# Nanobody substitutions against the conjugative transfer protein Orf9

An aspartate, flanked by a phenylalanine and a valine, puts a negative charge on a strand just ahead of a proline-rich tail. It belongs to the target, Orf9, an IncH1 plasmid conjugative transfer protein from Enterobacteriaceae.

Target sequence, possibly a single domain: MTYVLKDNRNNEARVDYTFIVNEQSPMEISVTPKYSNKFMRAPLDLSLRSSVKLAHSADSIDNVTFKLNGKPVDGGKNYWSQTFENIMEGSYKLEMDVVSTQGQRGVVVVDFDVIPNTPPYM

Starting nanobody, 118 residues: QVQLVESGGGLVQPGGSLRLSCAASGFTFSDSSMNWYRQVPGQGLEWVTSIFRSGSTFYADSVKGRFTVSRDNPKSTVSLQMNSLKPEDTGVYYCMALLGDGNPSYHWGQGTQVTVSS

Here is the predicted structure of the unmutated complex.
């Protein structure tokens, strides 16, 4: 923002903040999980739709990886449409890790739980 | 060592309310999903409701709209508010903690009796 119409006489003071601009908008990742049943019962299928907005217009996506509970997983060819099938009961952390060609990194975590289909033995 | 202790059961008339509580110890409560099951006379163990680590809640169709599950992570408790109780809600209510990632363990309380009768 620069409207120095009335302050043109003090030009030397106005430019200091322009050259110290830090990138304030990191990579933005949106995820939309869909689950195969409303009760979160095993076995569960997870469809994950995602989108990535890079911080810089000249940047591009270099690599996208997914981990489920720290273990690499592959839900399909396209990062924006992943399917993870036959998930049994337990507590889960799905991590989507995005690296750009300019070296920016974004991580999104989807936490979910799956309950047993039948009551476990007491 | 993991411990779950239910409380709050009792005798109530149809249409009445009860609030069950489950006190947990011996594990990181915020890492668990918490679940309520019930043993109905003459039937097997039946899932009632779950509350996940995120706070997301899920209910069996037979209790949806009448029961509300909640958790208090600082106090390591899960609660079940039961409203508009019916005779078919009679049973022993158990809380269960599901712990683990990919190889879960199941931890059960001893149960609390709920009786809905005139």
């Amino acid at each position: 923002m620069t409207y120095v119409l009335k302050d043109n006489r003090n030009n030397e003071a106005r430019v200091d903040y322009t050259f110290i601009v830090n990138e304030q908008s990191p990579m933005e990742i949106s995820v939309t999980p869909k689950y195969s049943n409303k009760f979160m019962r095993a076995p569960l299928d997870l469809s994950l739709r995602s989108s990535v907005k890079l911080a810089h217009s000249a940047d591009s996506i270099d690599n996208v990886t997914f981990k489920l509970n720290g273990k690499p997983v592959d839900g399909g060819k396209n990062y924006w449409s992943q399917t993870f099938e036959n998930i049994m009961e337990g507590s889960y952390k799905l991590e989507m890790d995005v690296v750009s060609t300019q070296g920016q990194r974004g991580v999104v975590v989807v936490d979910f739980d799956v309950i047993p289909n039948t009551p476990p033995y007491m | 060592q993991v411990q779950l202790v239910e409380s709050g059961g009792g005798l109530v008339q149809p249409g009445g309310s009860l609030r069950l509580s489950c006190a947990a110890s011996g594990f990181t409560f915020s890492d668990s999903s918490m679940n309520w099951y019930r043993q109905v006379p003459g039937q097997g163990l039946e899932w009632v409701t779950s509350i996940f680590r995120s706070g997301s809640t899920f209910y069996a169709d037979s209790v949806k709209g009448r029961f509300t599950v909640s958790r208090d992570n600082p106090k390591s408790t899960v609660s079940l508010q039961m409203n508009s109780l019916k005779p078919e809600d009679t049973g022993v209510y158990y809380c269960m903690a599901l712990l683990g990632d990919g190889n879960p363990s199941y931890h059960w309380g001893q149960g609390t009796q709920v009786t809905v009768s005139s």

Numbering runs sequentially along each chain, with no antibody scheme. All structures and binding effects here were computed, and none was measured. Each round made one substitution in the current lead, initially the starting nanobody, which had no reliable placement on the target.

## Round 1: R53->V

R53->V, in the binder's CDR2, reduced predicted binding. It traded a long, positively charged side chain for a short, branched hydrocarbon. Neither version docked convincingly, so contacts could not explain the difference. Arginine stayed.

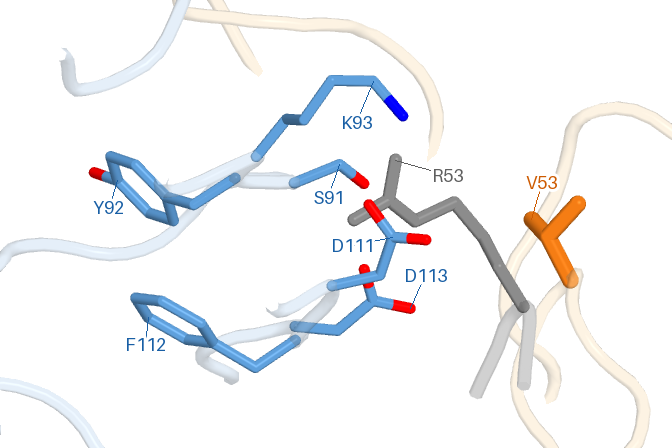
R53->V near target S91, Y92, F112 and D113, with the old side chain gray, the new one orange and target residues blue. The close-ups each come from a single predicted structure, whose polar contacts are dashed; the text goes by what most predictions agree on, which may be fewer bonds.

## Round 2: Y106->F

With Y106->F in CDR3, the modelled interface improved. A credible pose appeared, with the binder's F106 lying against target E89, P116 and P120. Proline rings make good partners for aromatic side chains, and tyrosine's hydroxyl may have been awkward to accommodate there. This became the current lead.

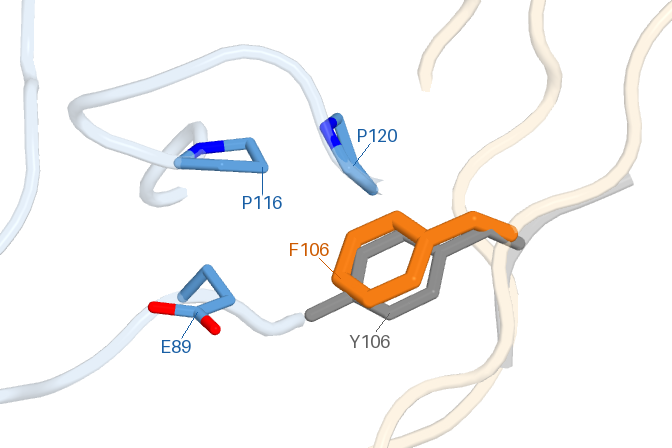
Y106->F beside target E89, P116 and P120.

## Round 3: R53->I

R53->I gave a much lower predicted affinity. In the current lead, the binder's R53 rested on target S91 and D113, formed a salt bridge with D113 and hydrogen-bonded to the backbone of Y92 and F112. Its own backbone also hydrogen-bonded to D113. Isoleucine has no polar side-chain atoms to do arginine's work, which probably explains why the variant had no dependable pose.

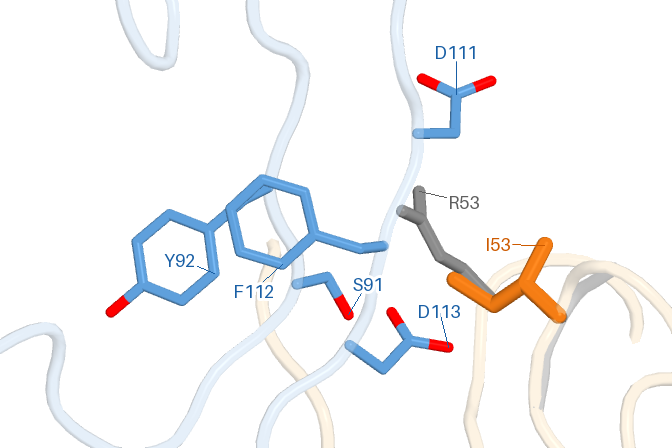
R53->I overlaid on the earlier pose, near target S91, Y92, F112 and D113.

## Round 4: F106->M

The F106->M variant was expected to be a far weaker binder. The ring that had covered target E89, P116 and P120 became a flexible chain, and the placement turned uncertain. Methionine is also hydrophobic, so phenylalanine's flat, rigid shape seemed to matter.

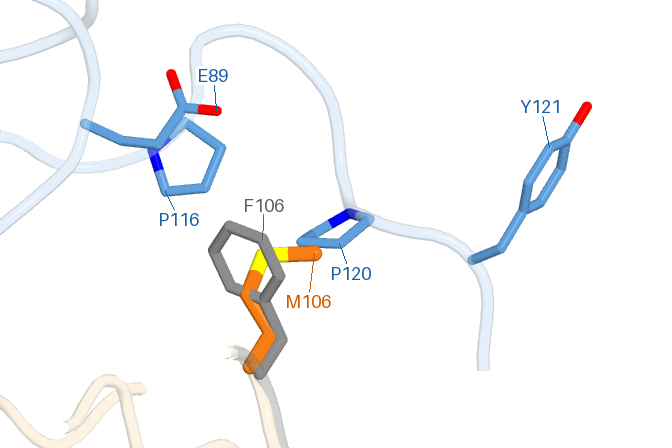
F106->M superimposed on the earlier pose, with target E89, P116, P120 and Y121.

## Round 5: S50->N

Predicted binding fell sharply with S50->N in CDR2. The binder's serine had only grazed target I115, yet the asparagine variant could not be placed reliably. A larger polar group may have fitted poorly beside that hydrophobic side chain.

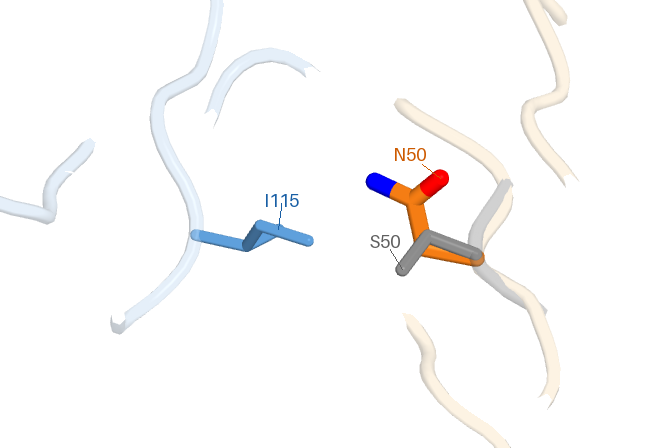
S50->N overlaid on the earlier pose, next to target I115.

## Round 6: D101->E

After D101->E in CDR3, the modelled interface deteriorated badly. The binder's aspartate had leaned on target N69. Glutamate kept the charge and added one methylene, but gave no convincing pose, perhaps because the longer side chain lacked room.

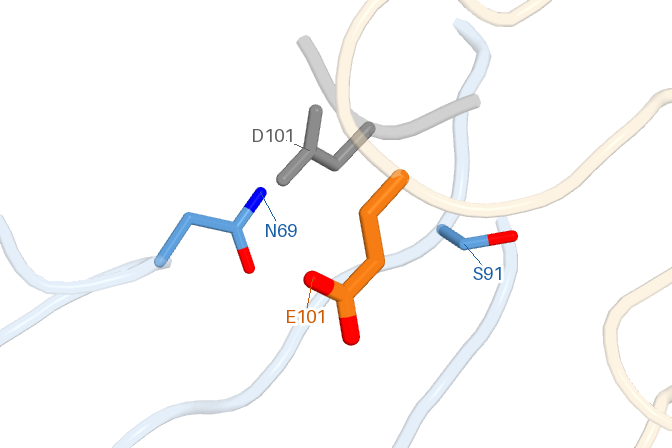
D101->E mapped onto the earlier pose, near target N69 and S91.

## Round 7: S33->D

S33->D, in CDR1, greatly reduced predicted binding. The binder's S33 had sat against target D113, so the substitution would put two carboxylates side by side. Repulsion is a plausible reason that no trustworthy pose remained.

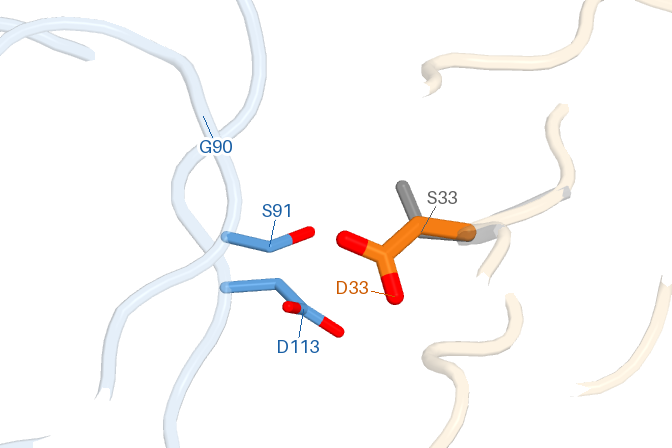
S33->D overlaid on the earlier pose, with target G90, S91 and D113.

## Round 8: P104->L

Predicted affinity was far lower for P104->L in CDR3. The binder's proline had nestled against target E89 and G90, while the leucine variant had no secure placement. Proline restricts the backbone, so the loop may have lost its shape along with a compact contact.

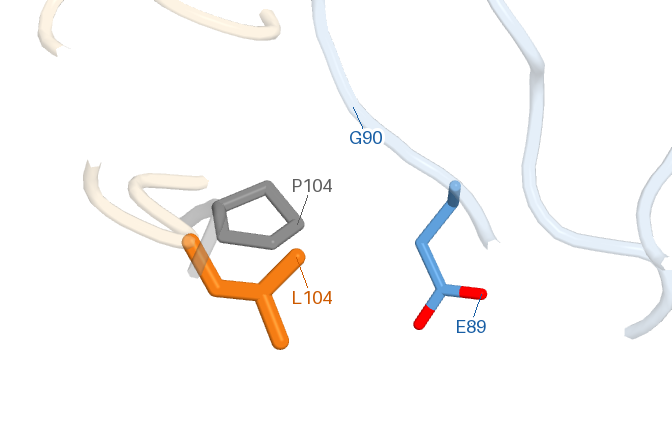
P104->L beside target E89 and G90.

## Round 9: R53->K

With R53->K, the design was expected to be a much weaker binder. Lysine kept the positive charge that had paired with target D113, but the pose became unreliable. Arginine's broad guanidinium group can donate hydrogen bonds in several directions, and lysine's single amine probably could not serve both D113 and the backbone of Y92 and F112.

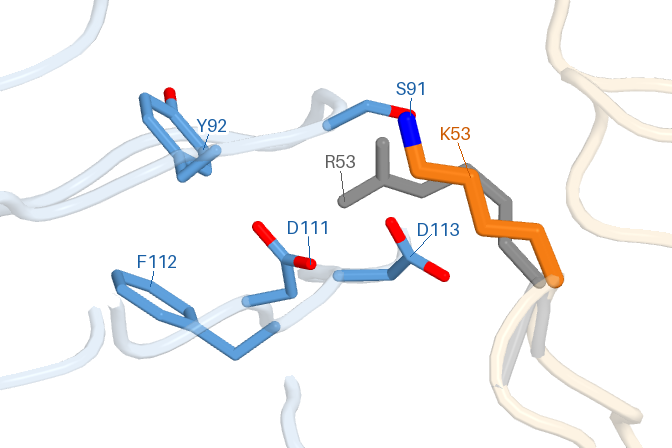
R53->K superimposed on the earlier pose, near target S91, Y92, F112 and D113.

## Round 10: D101->G

D101->G greatly improved predicted binding. Where the binder's aspartate had pressed on target N69, glycine only brushed N69, G90, S91 and Y92. Given the glutamate result, removing bulk or negative charge may have let the loop settle against the strand, and glycine's backbone freedom could also have helped. The current lead now carried F106 and G101.

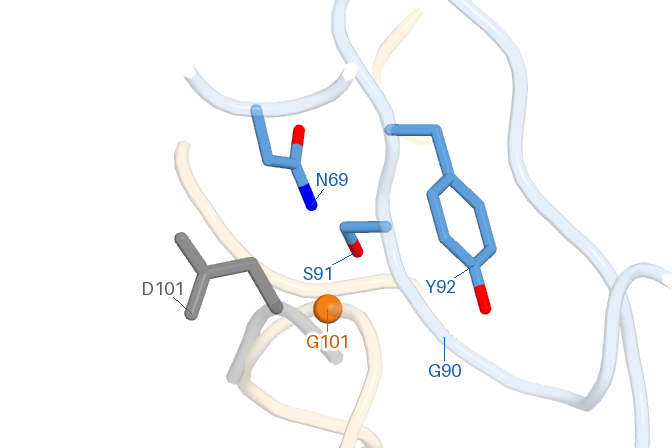
D101->G among target N69, G90, S91 and Y92.

## Round 11: G100->Y

The modelled interface deteriorated severely with G100->Y in CDR3. The binder's G100 had made a backbone-to-backbone hydrogen bond with target S91, and the tyrosine variant did not dock credibly. Such a bond needs the chains close together, which a bulky ring could prevent.

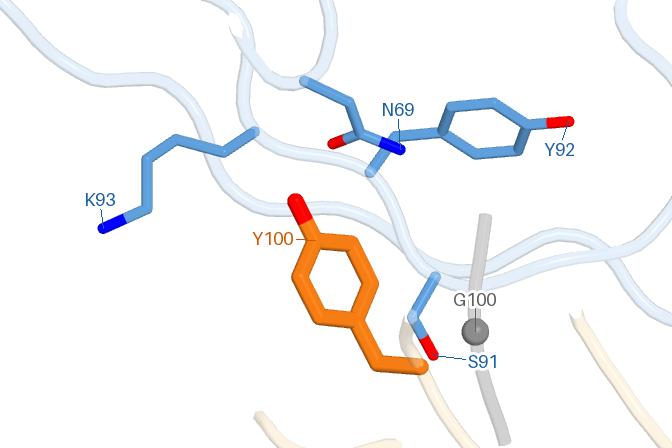
G100->Y overlaid on the earlier pose, near target N69, S91, Y92 and K93.

## Round 12: S50->W

For S50->W, predicted affinity dropped steeply. Tryptophan might have extended the binder's light contact with target I115, but no reliable pose emerged. Asparagine and tryptophan differ in chemistry and are both larger than serine, which suggested limited space.

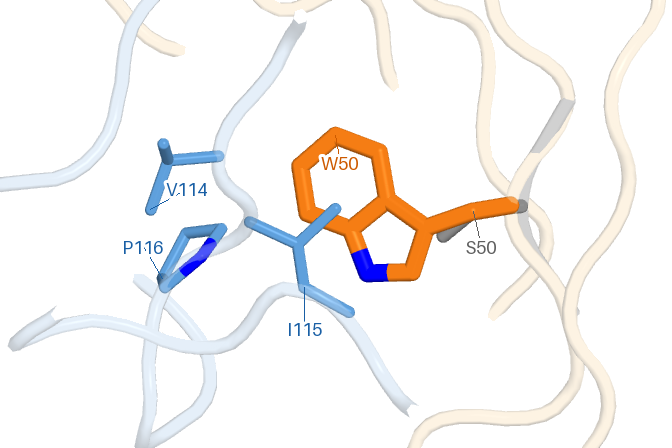
S50->W mapped onto the earlier pose, beside target V114, I115 and P116.

## Round 13: P104->R

P104->R was expected to make a far weaker binder. Proline had touched target E89 and G90, and although arginine could in principle pair with that glutamate, the placement became doubtful. As with leucine, the loss of proline's compact, rigid ring was a likely cause.

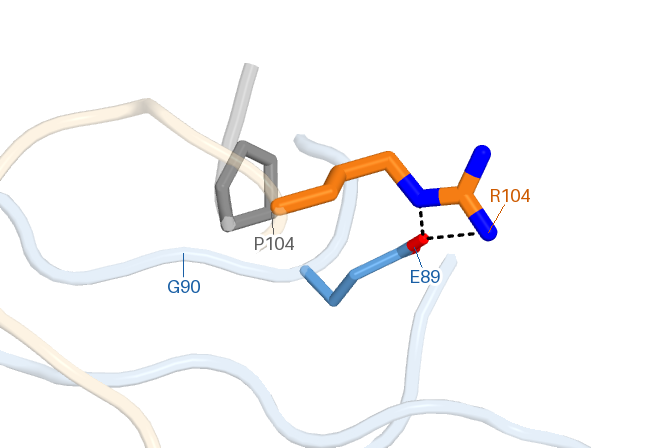
P104->R near target E89 and G90.

## Round 14: F106->S

Predicted binding was heavily reduced by F106->S. Serine is too small to span target E89, P116 and P120 as the binder's ring had, and the variant lacked a dependable pose. Alongside tyrosine and methionine, this pointed to a preference for a nonpolar aromatic side chain.

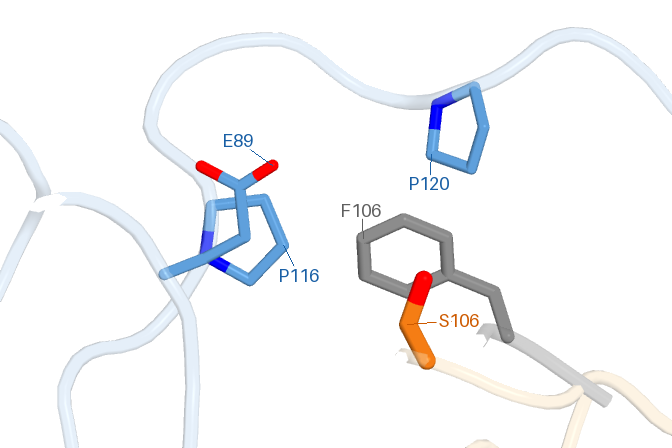
F106->S with target E89, P116 and P120.

## Round 15: F52->Q

With F52->Q in CDR2, predicted affinity was much higher. The binder's phenylalanine had contacted target M40, D113 and I115. Glutamine kept only the D113 contact and added a hydrogen bond to that residue's backbone, a good match between an amide and an accessible strand.

Elsewhere, binder D61 gained a salt bridge with target K38, while binder W47, F58 and L98 lost their contacts with target R41, K38 and P116, respectively. The gain may therefore have reflected this wider rearrangement as well as the new hydrogen bond. Q52 joined F106 and G101 in the current lead.

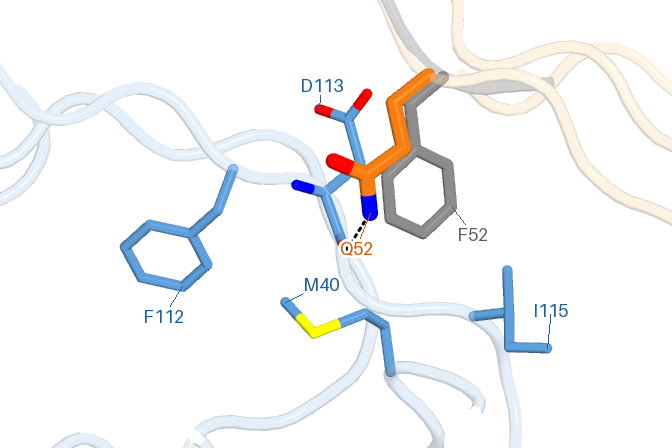
F52->Q beside target M40, F112, D113 and I115.

## Round 16: G100->K

G100->K left predicted binding far lower. The binder's glycine had hydrogen-bonded through its backbone to target S91, whereas the lysine variant could not be positioned with confidence. Like tyrosine, lysine may have crowded the strand or disfavored a backbone conformation that glycine adopts easily.

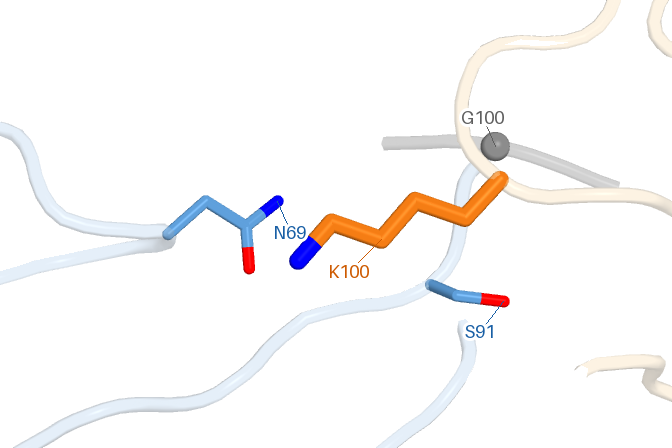
G100->K overlaid on the earlier pose, near target N69 and S91.

## Round 17: R53->I

When R53->I was tried on the current lead, the modelled interface again deteriorated drastically. Arginine had still supplied the salt bridge to target D113 and the hydrogen bonds to the backbone of Y92 and F112. Without it the pose was uncertain, so G101 and Q52 apparently could not compensate.

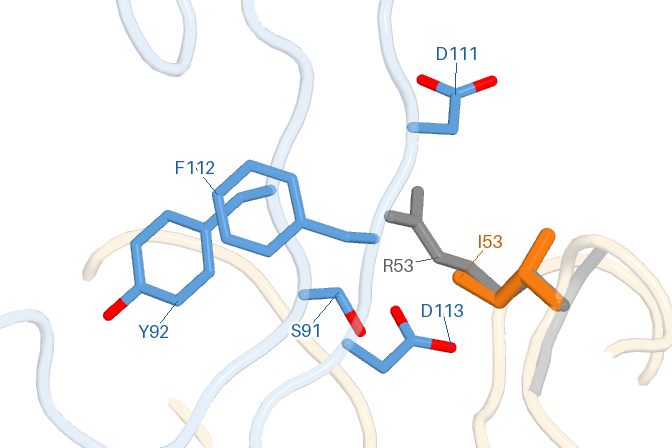
R53->I superimposed on the earlier pose, with target S91, Y92, F112 and D113.

## Round 18: M96->I

The M96->I variant, altered at the base of CDR3, was expected to be a much weaker binder. The binder's methionine had lain against target P120, and isoleucine gave no convincing placement. Its shorter, branched side chain may have failed to reach the proline or disturbed neighboring residues.

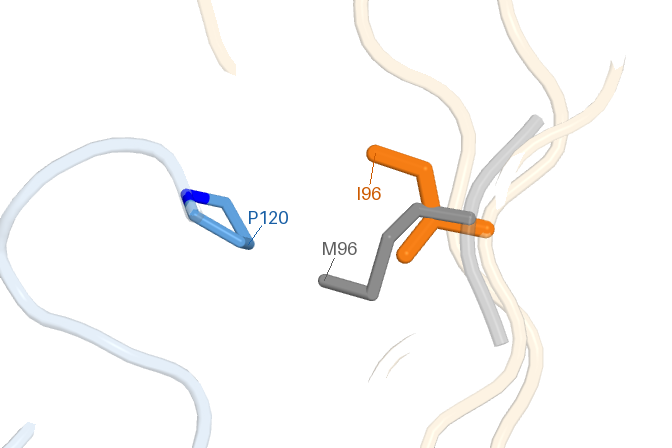
M96->I next to target P120.

## The final design

The best design was the round 15 lead, carrying F52->Q, D101->G and Y106->F. Its predicted binding was far better than that of the starting nanobody, and its interface was modelled with confidence.

Final sequence: QVQLVESGGGLVQPGGSLRLSCAASGFTFSDSSMNWYRQVPGQGLEWVTSIQRSGSTFYADSVKGRFTVSRDNPKSTVSLQMNSLKPEDTGVYYCMALLGGGNPSFHWGQGTQVTVSS

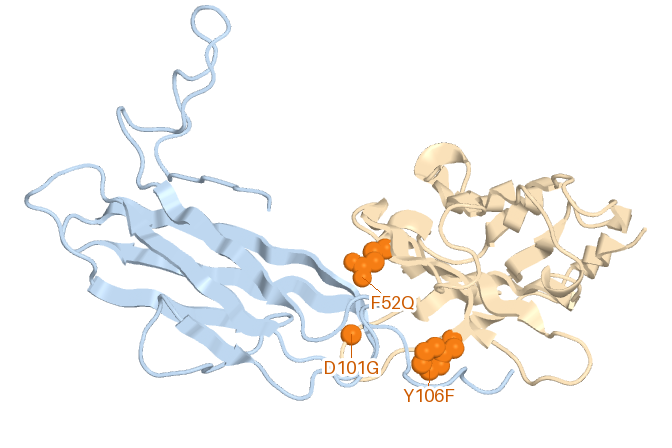
The whole final complex, with the target pale blue, the binder pale orange and side chains that differ from the start as orange spheres.

## What this target wants from a binder

Along the target's strands, the predictions favored precise polar contacts: binder R53 engaging D113 and the backbone of Y92 and F112, Q52 bonding to the D113 backbone, and G100 meeting the S91 backbone. They also favored glycine at binder position 101, proline at 104 and small serines at 33 and 50.

At the proline-rich tail, they favored nonpolar shapes that fit, with binder F106 on target P116 and P120, and M96 on P120. Binder framework residues Y37, L45, Y94 and W108 covered the stretch from P119 to M122, while W47, F58 and D61 met the loop from K38 to M40, though none of these was varied.

The predictions argued against an acid at binder position 33, larger side chains at 50, 100 or 101, and replacing R53, M96, P104 or F106. Even conservative swaps, such as lysine for R53 or isoleucine for M96, were expected to weaken binding greatly.